# Designing a minibinder for a Skermanella response regulator receiver

The target is a response regulator receiver from Skermanella.

Target sequence: MQAISKIRLVHSRQAGPRPLEKPPSDKPEREPSSDVRILIVEDEAIPAMLLEEMVEDLGFLVCGKAVSGPGAVMAAEDYRPDLILMDIRLANGTDGIDAAVEIRQRWGIPSLFMSAFSDHATMTRAQAADPVGFVGKPYDDVRLRNALTAALKNMGLAEG

Starting binder sequence: MPSPFRRSPRYRRRLRRVLRRFKEFLREHGHELSHEEKIDYSRQLIRLYREDGDDVFKEVIEVIKELLR

Backbone model:
Amino acid sequence: MQAISKIRLVHSRQAGPRPLEKPPSDKPEREPSSDVRILIVEDEAIPAMLLEEMVEDLGFLVCGKAVSGPGAVMAAEDYRPDLILMDIRLANGTDGIDAAVEIRQRWGIPSLFMSAFSDHATMTRAQAADPVGFVGKPYDDVRLRNALTAALKNMGLAEG
Amino acid sequence: MPSPFRRSPRYRRRLRRVLRRFKEFLREHGHELSHEEKIDYSRQLIRLYREDGDDVFKEVIEVIKELLR
């Protein structure tokens, strides 16, 4: 009945805080875009929380967060998001491109990549995931809004 | 390294909200963090301060104090 001795085994490097329950928006956001479910993949917890807040302030739903390529694949299966905000560079040298390709192939879920440096070779590799766009770091609300809006139009969600 | 610039009032409110949520996480789970995890979070907080300016310095310092308790 008791499994107290297993507590120690659970502690490994992992994502930051679980997403908190989202409060109702008090802004008049009534667009269908509020139904778009976004998965954030970012290995650093504080940037991930900040990105989550930015995405929610723009009127989108963050359905989950992941911190690694394998974690992103699992989260895509579990949450079935409409779009993934994928950091190209993740922990331990793994990149988000391989995860994005796998997720695209298995479930047809597109990615919007986030990159700190616009390495041409890396950007060329990223095309294998058939991404709906890219956002350079550091990004602000305007750049993120523009990228998300363009991605949704490419996916046909902004038209209907 | 580029100097931080002033952010909008909306951005600063968001940043303070994030810092409050992270401090709450630390109160609940901070005792479970390894030394290396605490160092990693400290680096993230310092980077955030450098990118987002002096307006949130007190809030960042409060989170770092909680992290290092």

Every structure and effect on binding described here comes from computation, not experiment.

## The binder's two helices

Q: The binder's Phe22, in helix 1, rests against the target's Ile46 and Met49. Is F22W predicted to weaken or strengthen the grip?

A: Weaken it. Tryptophan keeps both contacts and adds the target's Gly16, Pro17 and Ala45, but the binder shifts. The larger ring probably cannot fit this hydrophobic patch without disturbing the pose.

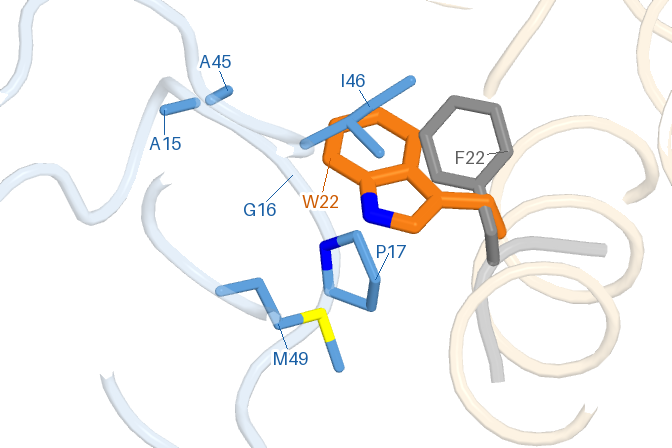
F22W beside the target's Gly16, Pro17, Ala45, Ile46 and Met49, with the old side chain gray, the new one orange and target residues blue. In every panel, a dashed line is a polar contact in that particular model; the text follows the consensus of the predictions, so the two can differ.

Q: The binder's Glu37, in helix 2, has no lasting contact with the target. Does E37W hurt predicted binding?

A: Yes, badly. Tryptophan meets the target's Gln2, far from the main site in sequence, and the pose moves. That lone contact does not explain so large a loss.

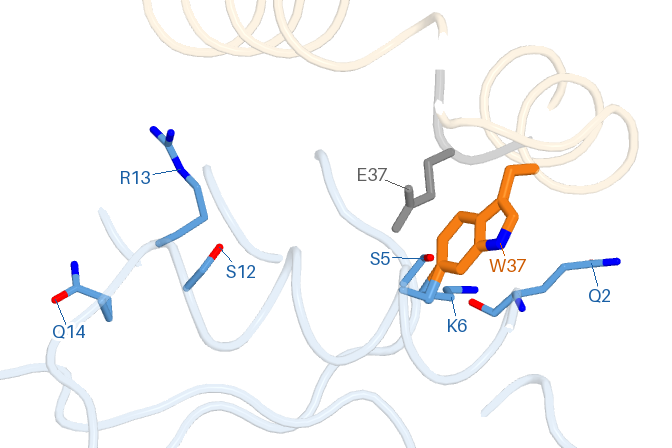
E37W with the target's Gln2, Ser5, Lys6 and Arg13.

Q: The binder's Arg17, in helix 1, forms salt bridges with the target's Glu53 and Asp57. Does R17K tend to improve or spoil modelled binding?

A: It tends to spoil it. Lysine holds Glu53 but loses Asp57 as the pose shifts. Arginine's broad guanidinium group seems better suited to spanning two acids.

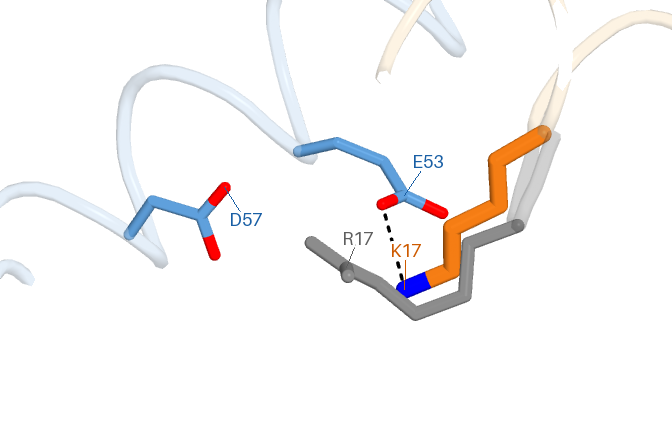
R17K with the target's Glu53 and Asp57.

Q: The binder's Val18, in helix 1, nestles against the target's Met49, Leu50 and Glu53. Is V18R expected to damage binding?

A: It is, severely. The variant cannot be placed reliably on the target, so its contacts are unknown. A long, charged side chain probably has no room in this largely hydrophobic spot.

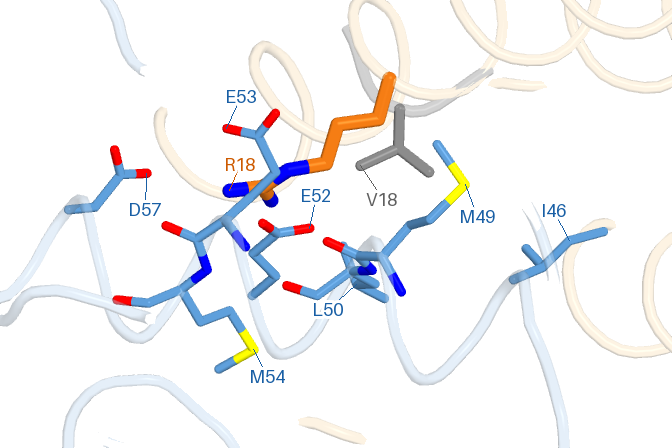
V18R laid onto the parent's pose, near the target's Met49, Leu50 and Glu53.

## Around the target's Glu53 and Ile46

Q: In the binder's helix 1, Arg14 lies against the target's Leu50, Glu53 and Met54 and forms salt bridges with Asp57 and Asp141, while Leu19 has no steady partner. Is predicted binding improved by R14A/L19M?

A: It appears so, and this variant becomes the parent. Ala14 only grazes the target, and Met19 brushes its Ile46. The binder resettles, with its Arg7 forming a salt bridge to the target's Asp140 and its Ser8 a hydrogen bond to Asp141. Less bulk at position 14 may allow this seating, but neither substitution is tested alone.

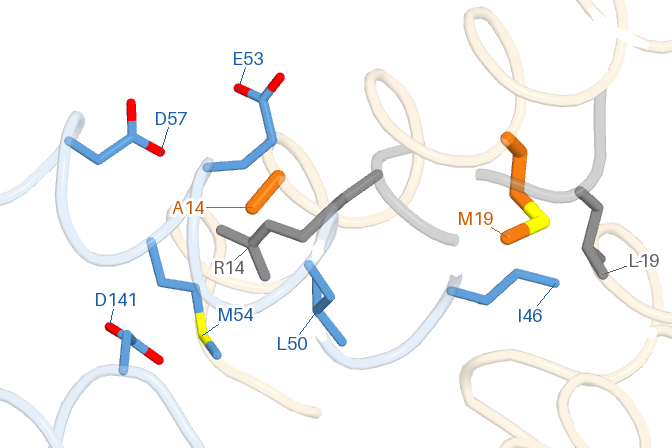
R14A/L19M with the target's Ile46, Leu50, Glu53, Met54, Asp57 and Asp141.

Q: The binder's Ala14 now lightly touches the target's Leu50, Glu53, Met54 and Asp57. Does A14W loosen or tighten the modelled grip?

A: It loosens it greatly. Tryptophan presses against Glu53, Met54, Asp57 and Asp141 and hydrogen-bonds to Asp57, yet the pose changes and the binder's Arg7 lets go of the target's Asp140. Bulk here seems to prevent the seating that alanine permits.

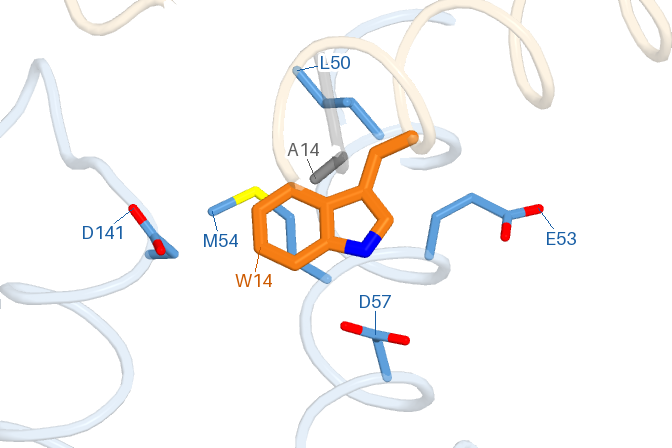
A14W with the target's Leu50, Glu53, Met54, Asp57 and Asp141.

Q: The binder's Tyr41, in helix 2, leans on the target's Ile46 and hydrogen-bonds to the backbone of the target's Arg18. Does Y41Q hurt computed binding?

A: Yes, it does. Glutamine loses both interactions and only skims the target's Ala45, while the binder shifts. A flexible polar side chain is probably a poor replacement for a ring that covers Ile46.

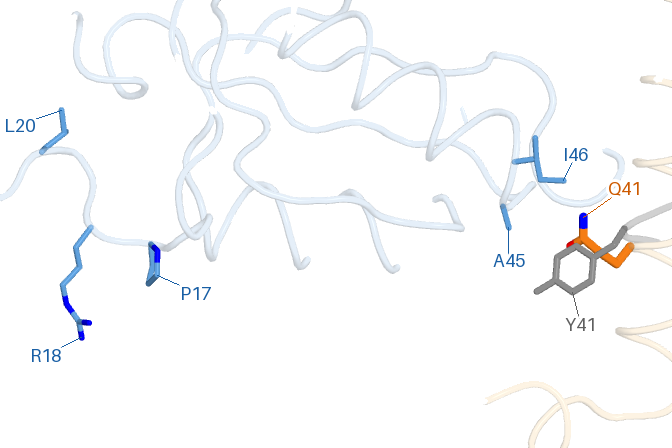
Y41Q with the target's Arg18, Ala45 and Ile46.

Q: The binder's Glu24, in helix 1, makes no steady contact with the target. Does E24A tend to improve or spoil predicted binding?

A: It tends to improve it, and E24A joins the parent. Alanine makes no steady contact either. Elsewhere, the binder's Phe5 gains the target's Arg143, while its Arg7 loses the salt bridge to Asp140. The contacts offer no clear explanation, though alanine may help by favoring a helix.

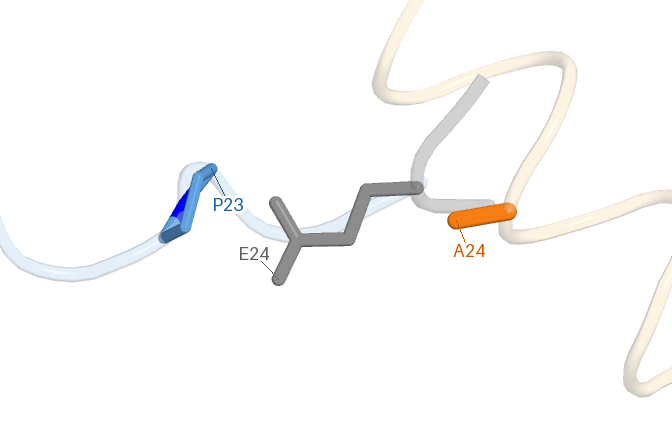
E24A with the target's Pro23.

## The N-terminal loop and the hydrophobic patch

Q: The binder's Arg7, in the N-terminal loop, lies against the target's Asp140. Is R7F predicted to damage binding?

A: It is not; binding is about the same, and the parent keeps arginine. Phenylalanine also rests on Asp140, suggesting that this contact does not require a positive charge.

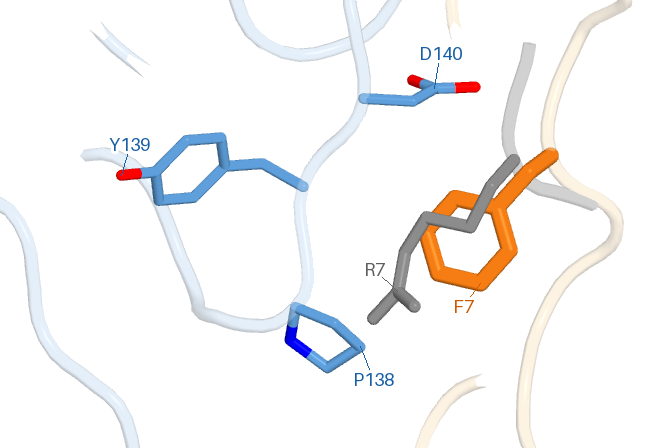
R7F with the target's Pro138, Tyr139 and Asp140.

Q: The binder's Tyr41 sits against the target's Ile46 in the current parent. Is modelled binding improved by Y41W?

A: It appears not; binding worsens. Tryptophan retains Ile46 and adds Ala45, so lost contact is not the explanation. With glutamine also faring worse, the position may suit tyrosine's particular size and shape.

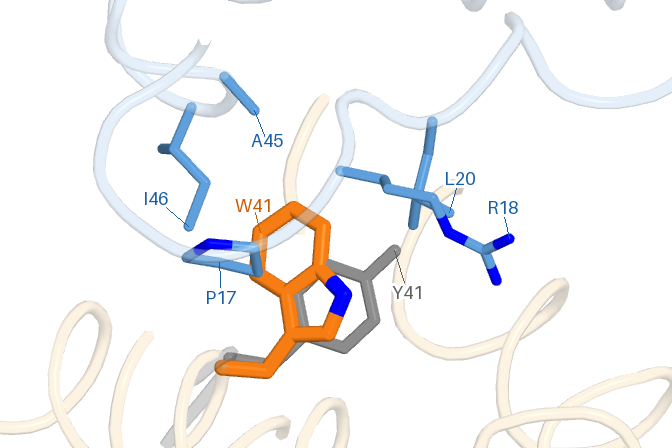
Y41W near the target's Ala45 and Ile46, with the parent laid onto the new pose.

Q: The binder's Leu48, in helix 2, contacts the target's Ile46 and Pro47. Does L48M weaken or strengthen the predicted grip?

A: Neither; it is essentially unchanged, and leucine stays. Methionine keeps both contacts despite a shift in pose, probably because it offers similar hydrophobic bulk.

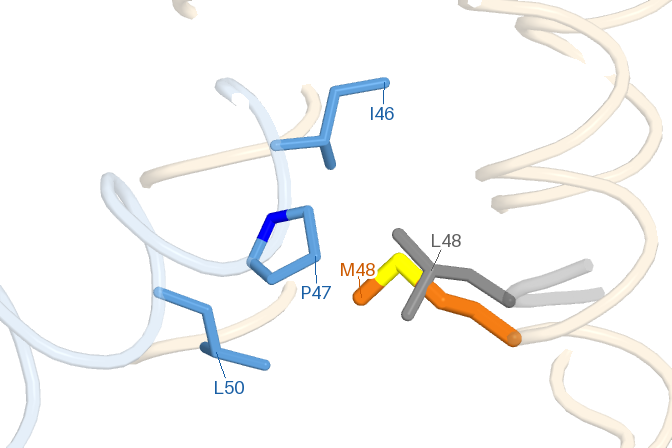
L48M with the target's Ile46, Pro47 and Leu50.

Q: The binder's Arg6, in the loop, grazes the target's Asp140, and its Phe25, in helix 1, rests on the target's Leu20. Does R6Q/F25L hurt expected binding?

A: Yes, it hurts. Gln6 has no lasting partner, and Leu25 merely brushes the target's Ile7. As the pose shifts, the binder's Phe5 loses the target's Arg143 and its Leu48 loses Ile46. Those losses may matter, but the blame cannot be assigned to either substitution.

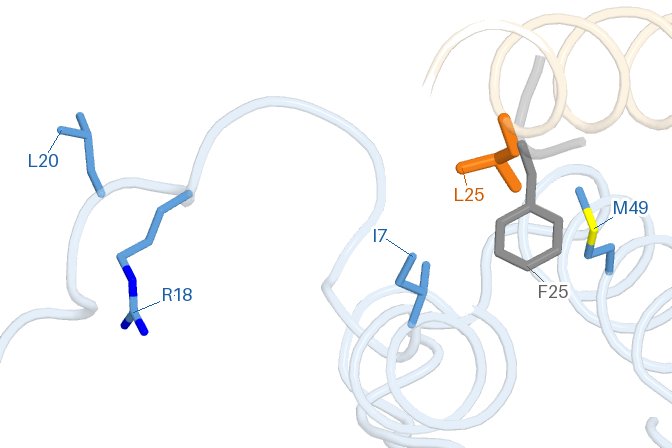
F25L with the target's Ile7, Arg18, Leu20 and Met49.

## Along the helices, from Asp141 to Ile46

Q: The binder's Arg10, early in helix 1, touches the target's Asp141 and hydrogen-bonds to the backbone of Asp57, but also lies near the target's Arg145. Does R10G tend to improve or spoil computed binding?

A: It tends to improve it, and R10G is carried forward. Glycine has only faint contact with Asp141. Relief from repulsion by Arg145, or from crowding, may outweigh the lost hydrogen bond.

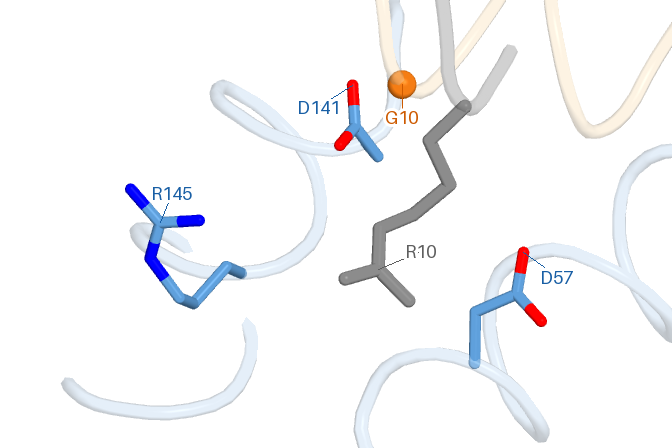
R10G with the target's Asp57, Asp141 and Arg145.

Q: The binder's Glu32, late in helix 1, has no regular partner on the target. Is E32M expected to damage binding?

A: No; binding is stable, and the parent is retained. Methionine finds no partner either, so the position probably contributes little to the interface.

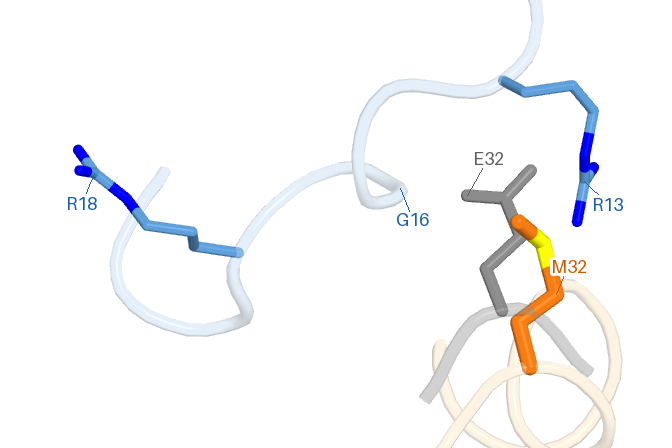
E32M with the target's Arg13, Gly16 and Arg18.

Q: The binder's Arg7 still rests on the target's Asp140, and its Glu37 has no steady contact. Is predicted binding improved by R7F/E37R?

A: It appears not; binding declines. Neither new side chain holds the target, and in the shifted pose the binder's Leu15, Val18 and Leu48 lose the target's Leu50, Glu53 and Ile46, respectively. R7F alone makes little difference in an earlier parent, which casts suspicion on E37R, but the changed background leaves that uncertain.

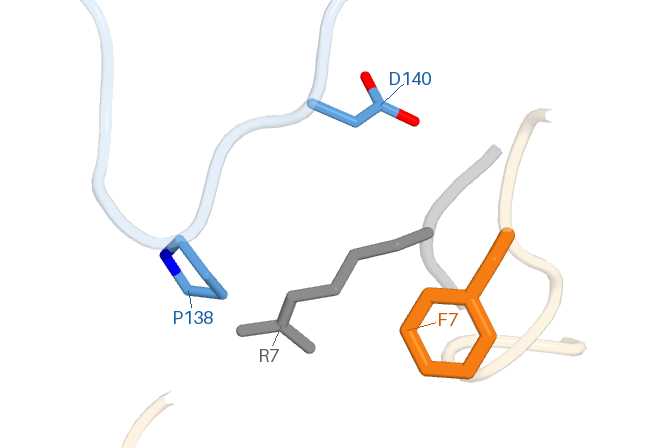
R7F with the target's Pro138 and Asp140.

Q: The binder's Leu48 sits against the target's Ile46. Does L48A loosen or tighten the modelled grip?

A: It loosens it greatly. Alanine scarcely reaches Ile46 and Leu50, the pose moves, and the binder's Arg7 and Ser8 lose the target's Asp140. Since methionine is tolerated, the position seems to need a sizeable hydrophobic side chain.

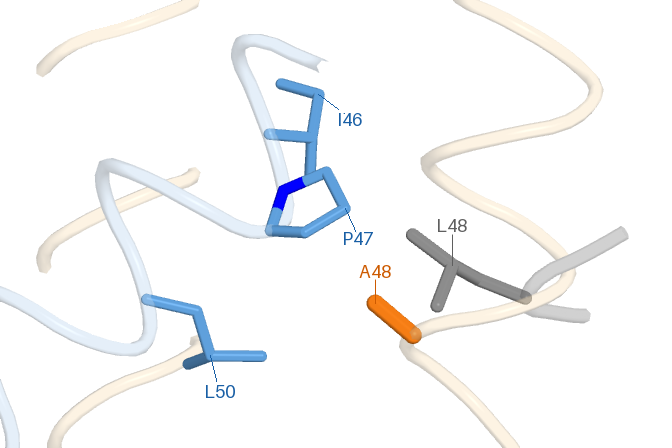
L48A with the target's Ile46, Pro47 and Leu50.

## The whole interface

The best design carries R10G/R14A/L19M/E24A. It is predicted to bind far better than the starting binder, and its interface is modelled with confidence.

Final binder sequence: MPSPFRRSPGYRRALRRVMRRFKAFLREHGHELSHEEKIDYSRQLIRLYREDGDDVFKEVIEVIKELLR

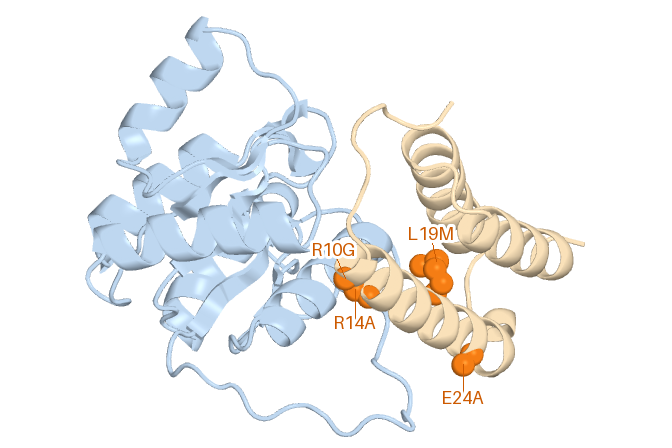
The final complex, with the target pale blue, the binder pale orange and side chains that differ from the start as orange spheres.

The predictions favor well-fitted hydrophobic cover for the target's Ile46, Met49 and Leu50. The binder's Phe22, Tyr41, Leu45 and Leu48 surround Ile46, while Val18 meets Met49 and Leu50, and Tyr11 and Leu15 also cover Leu50. Among the residues tried, the models prefer valine at 18, phenylalanine at 22, tyrosine at 41, and leucine or methionine at 48.

Around that patch, they favor arginine at binder position 17 to span the target's Glu53 and Asp57. The final model also pairs the binder's Arg21 with Glu53 and its Arg47 with Glu44, and hydrogen-bonds its Gln44 to the backbone of Ala45 and Ile46. The binder's Phe5, Arg7 and Ser8 hold the target's stretch from Pro138 to Arg143. Apart from Arg7, these supporting residues are untested.

Small residues are favored at binder positions 10 and 14, as is alanine at 24, although the gain at 14 comes together with Met19. The predictions argue against tryptophan at 14, 22, 37 or 41, arginine at 18, and trimming Leu48 to alanine. On this target, added contacts appear to count for less than letting the whole binder seat well.